The target is ATP--cobalamin adenosyltransferase from Geoglobus acetivorans.

Target sequence: MKKANKTHLFNLELVEKDDLRIETVGSIDEANAFIGLAKTRIKDKKLRGILTDVQIMMFKAGSQCVGGDVKISEGDLKYLLDTINDLQKVVKMPDSFIILEKDEISALLSIARSIVRRAERRAVTLYRNGVVEYLLVEWLNKLSYLMYLMILAVQNGEYESIEL

Starting minibinder sequence: MIVSEELYQEAVESFKRVQGEDADAEEDARKIIKYLNDNPEKVERFKALIEVNPDQIRGFLKKIQ

Modelled complex:
Amino acid sequence: MKKANKTHLFNLELVEKDDLRIETVGSIDEANAFIGLAKTRIKDKKLRGILTDVQIMMFKAGSQCVGGDVKISEGDLKYLLDTINDLQKVVKMPDSFIILEKDEISALLSIARSIVRRAERRAVTLYRNGVVEYLLVEWLNKLSYLMYLMILAVQNGEYESIEL
Amino acid sequence: MIVSEELYQEAVESFKRVQGEDADAEEDARKIIKYLNDNPEKVERFKALIEVNPDQIRGFLKKIQ
């Protein structure tokens, strides 16, 4: 770390890194809140359970971003991959580009998905700066895909197609 | 043929997001590229859609097959 004019540049660099950590955590927390709101509208107990597990892991991800002891683990990634695989077997996969937002629940999940994607971009920057491991980036990447499948799962297989 | 190497690589990465390890993302991306080469007026809209919604690329592949 540099000092002097170093101290101004060093302090500015520290503030920027802290801003990145805070913005990443803020994005994760914001997405988590929208997931929680969507969850209050979902009656399917299996889907609610998945969202609760996701919310708990999102607290771990946020803690990791600010240097906490609790971190996203290989097991947390495995949970997402297993859940993705299970949902793909029962969800009617679209045969086109679609409008994701059919109703309030799907719209809330879609908002959360887009915020997770923003958090992923910020986490890539944190990774490049040595702040977090790539596992967190990979976990956020798979979480956004899981959110896509959740959006499909709360719909009745009736999608509004987008024509090219 | 106006489809760039960059767009091909974006399609490959999109398929990798939605497919398992043993799926052939490059072969599926080539199918997309062939379609876009045959329908050049659709290239810019495809770029816009896949940028925001890479997770939907398999659904699009199903439509064009």

All structures and effects on binding described here are computed, not measured, and reflect how a structure prediction model judges the interface.

## Mutant 1: R17->M

R17->M, in the binder's first helix, is computed to be unfavorable. The arginine hydrogen-bonds to the target's S144, although it also sits near the like charge of target R117. Methionine removes that charge but only grazes target R117, N141, K142 and S144. In this setting it seems to give up a hydrogen bond for little in return, and the starting sequence remains the working design.

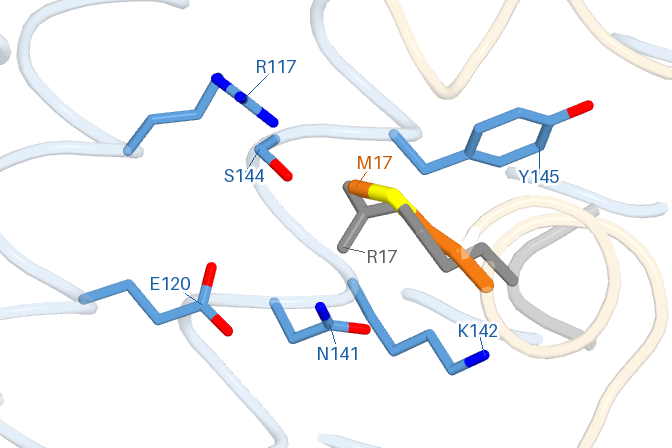
Close-up of R17->M with target R117, E120, N141, K142, S144 and Y145, showing the old side chain in gray, the new one in orange and the target's residues in blue. Here and below, any dashes link polar atoms that lie close in one sampled model; the discussion ignores those that don't recur across predictions.

## Mutant 2: R45->L/D55->Q

The pair R45->L/D55->Q is expected to hurt. Binder R45, in helix 3, hydrogen-bonds to the backbone of target E163 and leans against L164. Binder D55, in helix 4, forms a salt bridge with target R113 and rests against Y145 and Y148. Leucine cannot make the side-chain hydrogen bond, and glutamine lacks the charge for the salt bridge. The mutant cannot be placed reliably on the target, and either change could be responsible. Neither is kept.

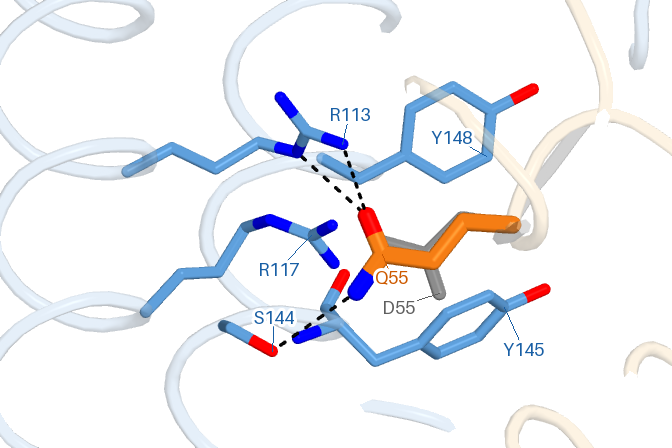
Close-up of D55->Q with target R113, R117, S144, Y145 and Y148.

## Mutant 3: V52->A

V52->A is computed to be favorable, and it enters the working design. This helix 3 residue hydrogen-bonds to target R113 through its backbone, so trimming the side chain leaves the bond intact. The new contact appears next door, where binder N53 now lies against target F97. A smaller residue may let this stretch settle closer to the target, and alanine generally suits a helix better than the branched valine does.

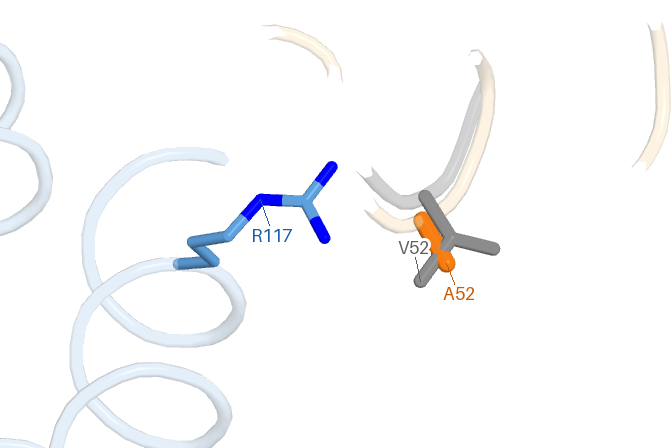
Close-up of V52->A with target R117.

## Mutant 4: F46->M

F46->M is expected to hurt a great deal. The binder's phenylalanine, in helix 3, sits against F97 and L164, two hydrophobic loop residues of the target. Methionine still reaches both, but binder I50 loses touch with target F97, and binder K63 with target S96. The broad, rigid ring probably organizes the surrounding packing in a way that a flexible chain cannot. F46 stays.

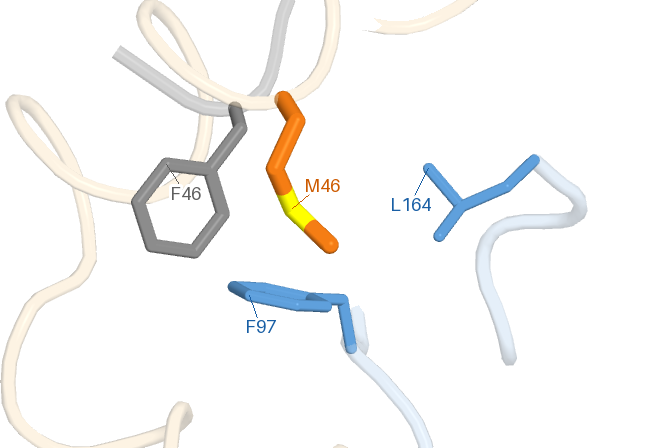
Close-up of F46->M with target F97 and L164.

## Mutant 5: A52->T/F60->E

Together, A52->T/F60->E are computed to be strongly unfavorable and are dropped. Before the change, binder A52 makes its backbone bond to target R113, and binder F60, in helix 4, shares target F97 and L164 with binder F46. Afterward, no dependable bound arrangement emerges. Glutamate puts a charge into a hydrophobic cluster, while threonine restores a branched side chain at 52. The charge looks the more disruptive, but this mutant cannot separate the two.

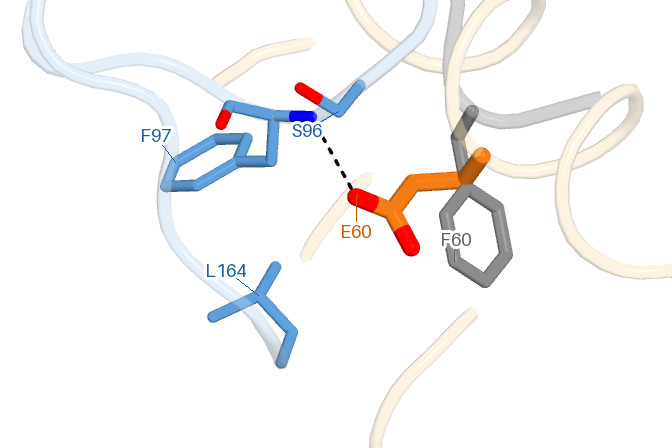
Close-up of F60->E with target S96, F97 and L164.

## Mutant 6: G59->L

G59->L is expected to hurt badly, so the glycine is retained. Binder G59, in helix 4, comes close enough to the target's loop to make a backbone-to-backbone hydrogen bond with S96. With leucine there, the prediction no longer settles on a way of binding. Such a close approach of two main chains likely depends on having no side chain in between.

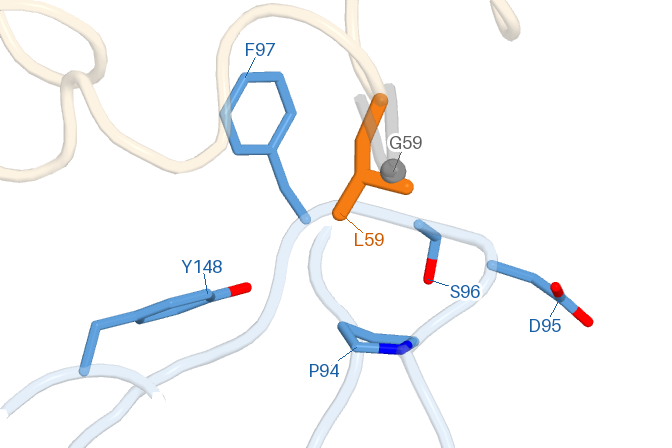
Close-up of G59->L with target P94, D95, S96, F97 and Y148.

## Mutant 7: E51->N/K62->F

The combination E51->N/K62->F is computed to be highly unfavorable. Binder E51 has a backbone hydrogen bond to target R117, which the asparagine only brushes. Binder K62 lightly touches target M93, P94 and D95, and the phenylalanine finds no lasting partner. Binder A52 also loses its bond to target R113, and binder N53 its contact with target F97. Asparagine, a weaker helix former, might unsettle the end of helix 3, but the loss cannot be assigned to one substitution. Both are discarded.

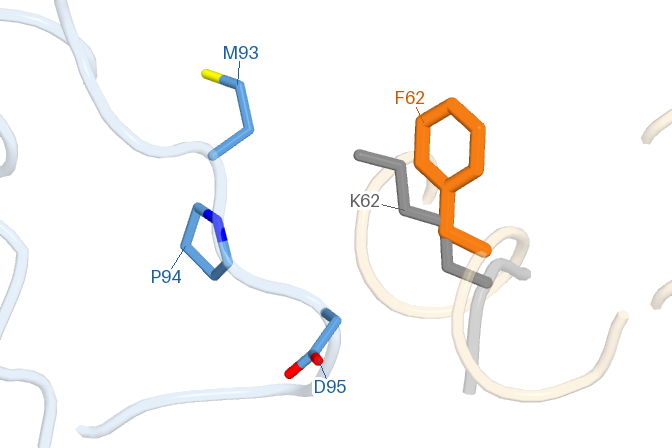
Close-up of K62->F with target M93, P94 and D95.

## Mutant 8: R45->L/F60->L

R45->L/F60->L is expected to hurt severely, and the working design is unchanged. Binder L45 keeps the contact with target L164 but gives up the hydrogen bond to the E163 backbone. Binder L60 still meets target F97 and L164. Although binder K42 gains a hydrogen bond to the backbone of target L164, binder I50 and N53 both come away from target F97. The cluster around that ring appears to loosen, with either leucine a possible cause.

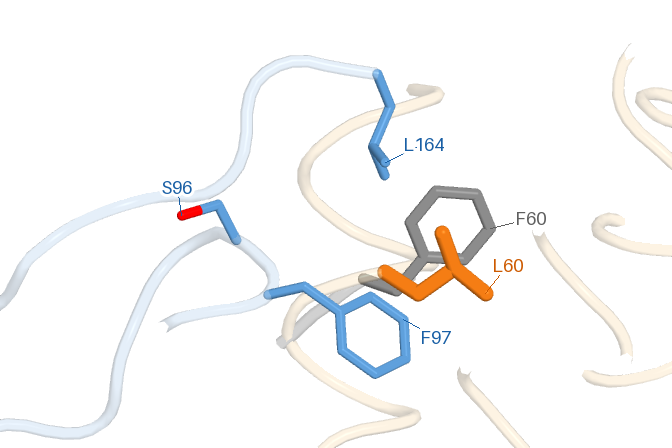
Close-up of F60->L with target S96, F97 and L164.

## Mutant 9: R17->M

Made on the design that carries A52, R17->M is computed to be favorable and is carried forward. The arginine here has a salt bridge with target E120 and a hydrogen bond to S144, but still lies near the positive R117. Methionine now nestles against target S144 and Y145, and its backbone hydrogen-bonds to K142.

The same substitution was unfavorable in mutant 1, where the methionine made only glancing contact. Removing the charge apparently pays only when the replacement also seats well. The two backgrounds differ only at binder position 52, though the contacts do not show how that difference reaches helix 1.

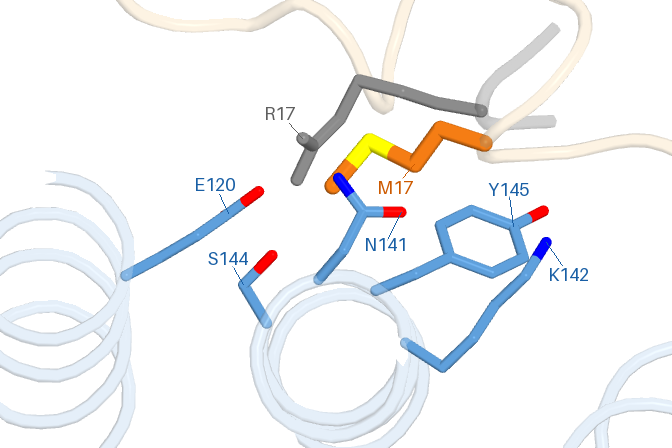
Close-up of R17->M with target E120, N141, K142, S144 and Y145.

## Mutant 10: K42->L

K42->L is computed to be very unfavorable and is not adopted. Lysine and leucine at this position in the binder's helix 3 both touch target L164, and the only contact lost is between binder M17 and target S144. That hardly explains so large an effect. A hydrophobic partner on the target does not guarantee that a more hydrophobic binder residue will do better.

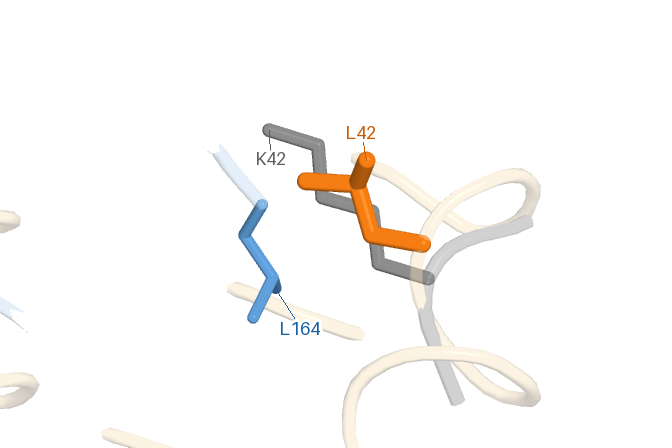
Close-up of K42->L with target L164.

## Mutant 11: E51->A

E51->A is expected to make no real difference, and the working design keeps E51. Alanine preserves the binder's backbone hydrogen bond to target R117, so the glutamate's charge seems dispensable. That bond was missing in the double mutant containing N51, which suggests that holding the main chain in place is what matters here.

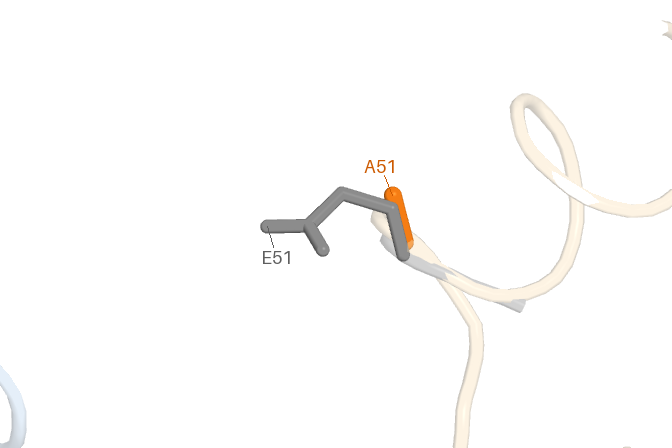
Close-up of E51->A, with no target residue near enough to be drawn.

## Mutant 12: F60->Y

F60->Y is expected to hurt greatly. Tyrosine adds just a hydroxyl to the binder ring that lies against target F97 and L164, yet the complex can no longer be modelled with any certainty. The site probably has no room for the extra group, or no partner to satisfy it. The working design keeps phenylalanine.

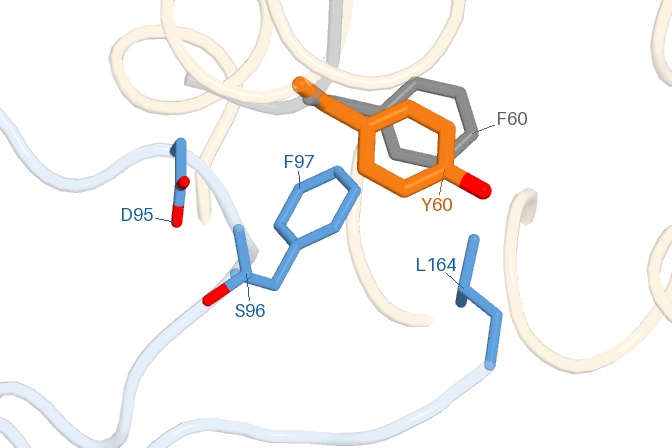
Close-up of F60->Y with target D95, S96, F97 and L164.

## Mutant 13: E10->Q/R45->K

E10->Q/R45->K is expected to help, and both substitutions join the working design. Binder position 10, in helix 1, has no persistent contact with the target as either residue. By this stage binder R45 only leans on target L164, whereas lysine hydrogen-bonds to the backbone of E163, restoring a bond seen in the starting design. That is the visible gain, but removing a negative charge at position 10 could contribute indirectly, and neither change is tested alone.

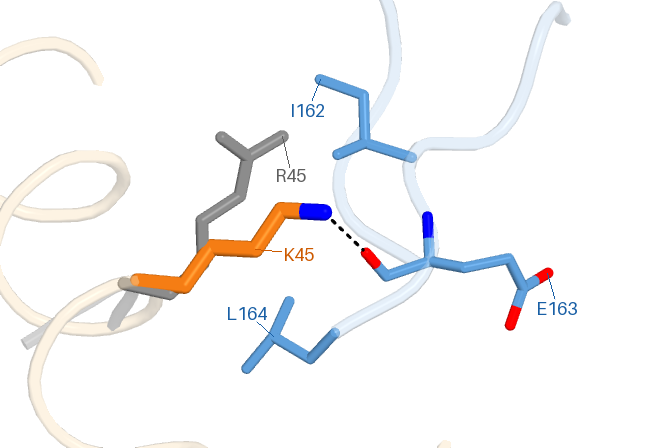
Close-up of R45->K with target I162, E163 and L164.

## Mutant 14: D55->N/F60->Y

D55->N/F60->Y is computed to be deeply unfavorable and is set aside. Asparagine keeps the shape of binder D55 but removes the charge that pairs with target R113, while tyrosine again brings a hydroxyl to the site beside target F97 and L164. No trustworthy placement of the binder results. Because F60->Y did the same alone, this mutant says little about asparagine at 55.

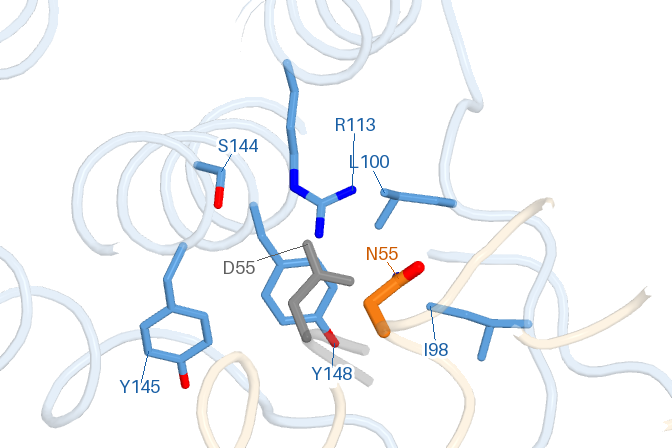
Close-up of D55->N with target I98, L100, R113, S144, Y145 and Y148.

## Mutant 15: G59->E

G59->E is expected to hurt substantially, and the glycine stays. The glutamate touches target P94 and D95 and hydrogen-bonds to Y148, but the backbone bond to S96 is gone. Binder K45 gains contact with target L164, and binder A52 a backbone bond to target R117. Meanwhile, binder K16 loses its backbone bond to target K142, and binder M17 and L49 part from target Y145 and L164, respectively. As with leucine, a side chain here seems to obstruct the close fit, and the new contacts do not compensate.

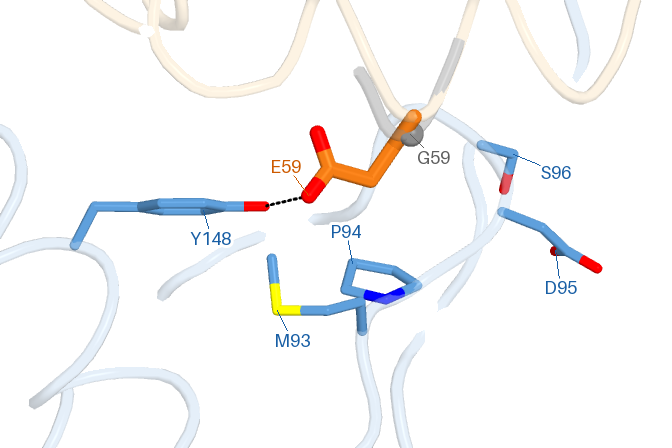
Close-up of G59->E with target M93, P94, D95, S96 and Y148.

## Mutant 16: F46->L

F46->L is computed to be markedly unfavorable and is not kept. Leucine still touches target F97 and L164, and binder K45 and K63 pick up contacts with target L164 and D95, respectively. Helix 1 loses ground, however: binder K16 and M17 give up their backbone bonds to target K142, and M17 leaves target Y145. Taken with the methionine result, this suggests that the ring's shape helps position the whole binder and that hydrophobicity alone is not enough.

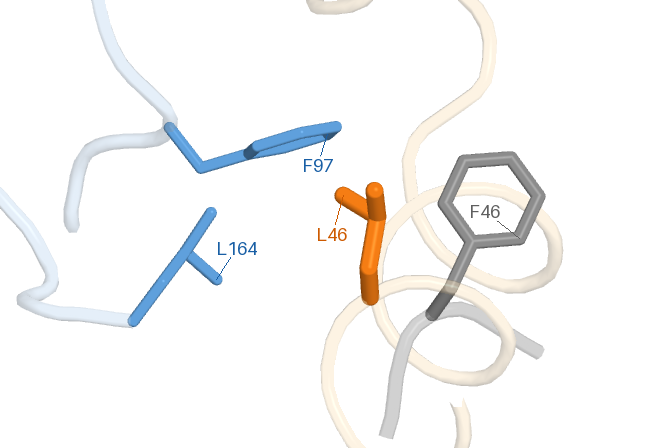
Close-up of F46->L with target F97 and L164.

## Mutant 17: D55->F

D55->F is expected to hurt by a wide margin, so D55 remains. Phenylalanine fits against target R113, S144, Y145 and Y148, but cannot form the salt bridge with R113. Binder K45 gains contact with target L164, and binder Q56 with target I98. At the same time, binder K16 and M17 lose their bonds to target K142, and M17 its contact with Y145. Despite the neighboring tyrosines, this site appears to prefer a small, negatively charged residue.

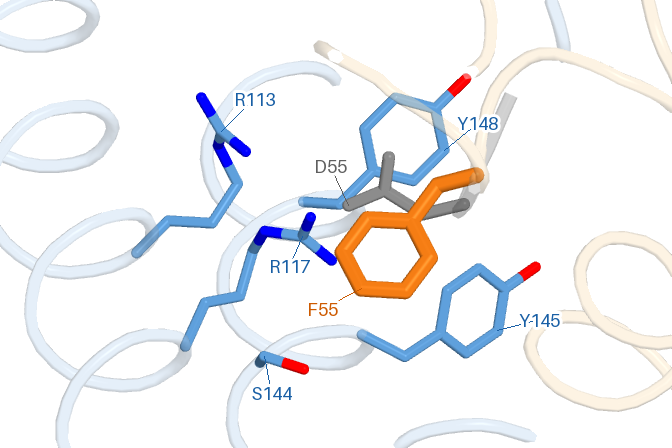
Close-up of D55->F with target R113, R117, S144, Y145 and Y148.

## The final design and what the target wants

The best design is mutant 13, which carries E10->Q/R17->M/R45->K/V52->A. It is computed to be far more favorable than the start, and its interface is predicted with confidence.

Final sequence: MIVSEELYQQAVESFKMVQGEDADAEEDARKIIKYLNDNPEKVEKFKALIEANPDQIRGFLKKIQ

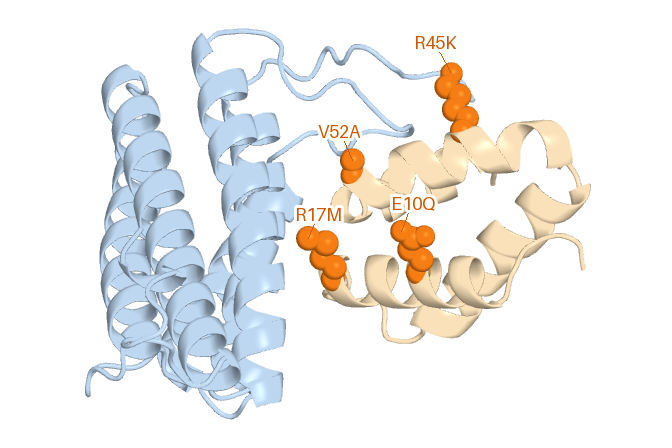
The whole final complex, with the target in pale blue, the binder in pale orange and the side chains that differ from the start as orange spheres.

The predictions favor a closely fitted hydrophobic cluster around the target's F97 and L164. Binder F46, L49 and F60 touch both, and I50, N53 and Q56 also meet F97. Phenylalanine is preferred at 46 and 60, where even methionine or leucine at 46, or tyrosine at 60, carries a large predicted cost.

Along the target's loops, the predictions favor glycine at binder position 59, which allows the backbone bond to S96. At the edge near target E163 and L164, they favor lysine over leucine at binder position 42, and the best design has a lysine at 45 that bonds to the E163 backbone.

On the target's helices, the favored partner for R113 is aspartate at binder position 55, tucked against target Y145 and Y148. Binder positions 51 and 52 engage target R117 and R113 through the backbone, with glutamate or alanine acceptable at 51 and alanine preferred to valine at 52. Methionine at 17, beside target S144 and Y145, is favored only in the background with A52.

The changes to avoid, by these predictions, are replacing either phenylalanine, adding bulk at 59, and trading the salt bridge at 55 for hydrophobic contact.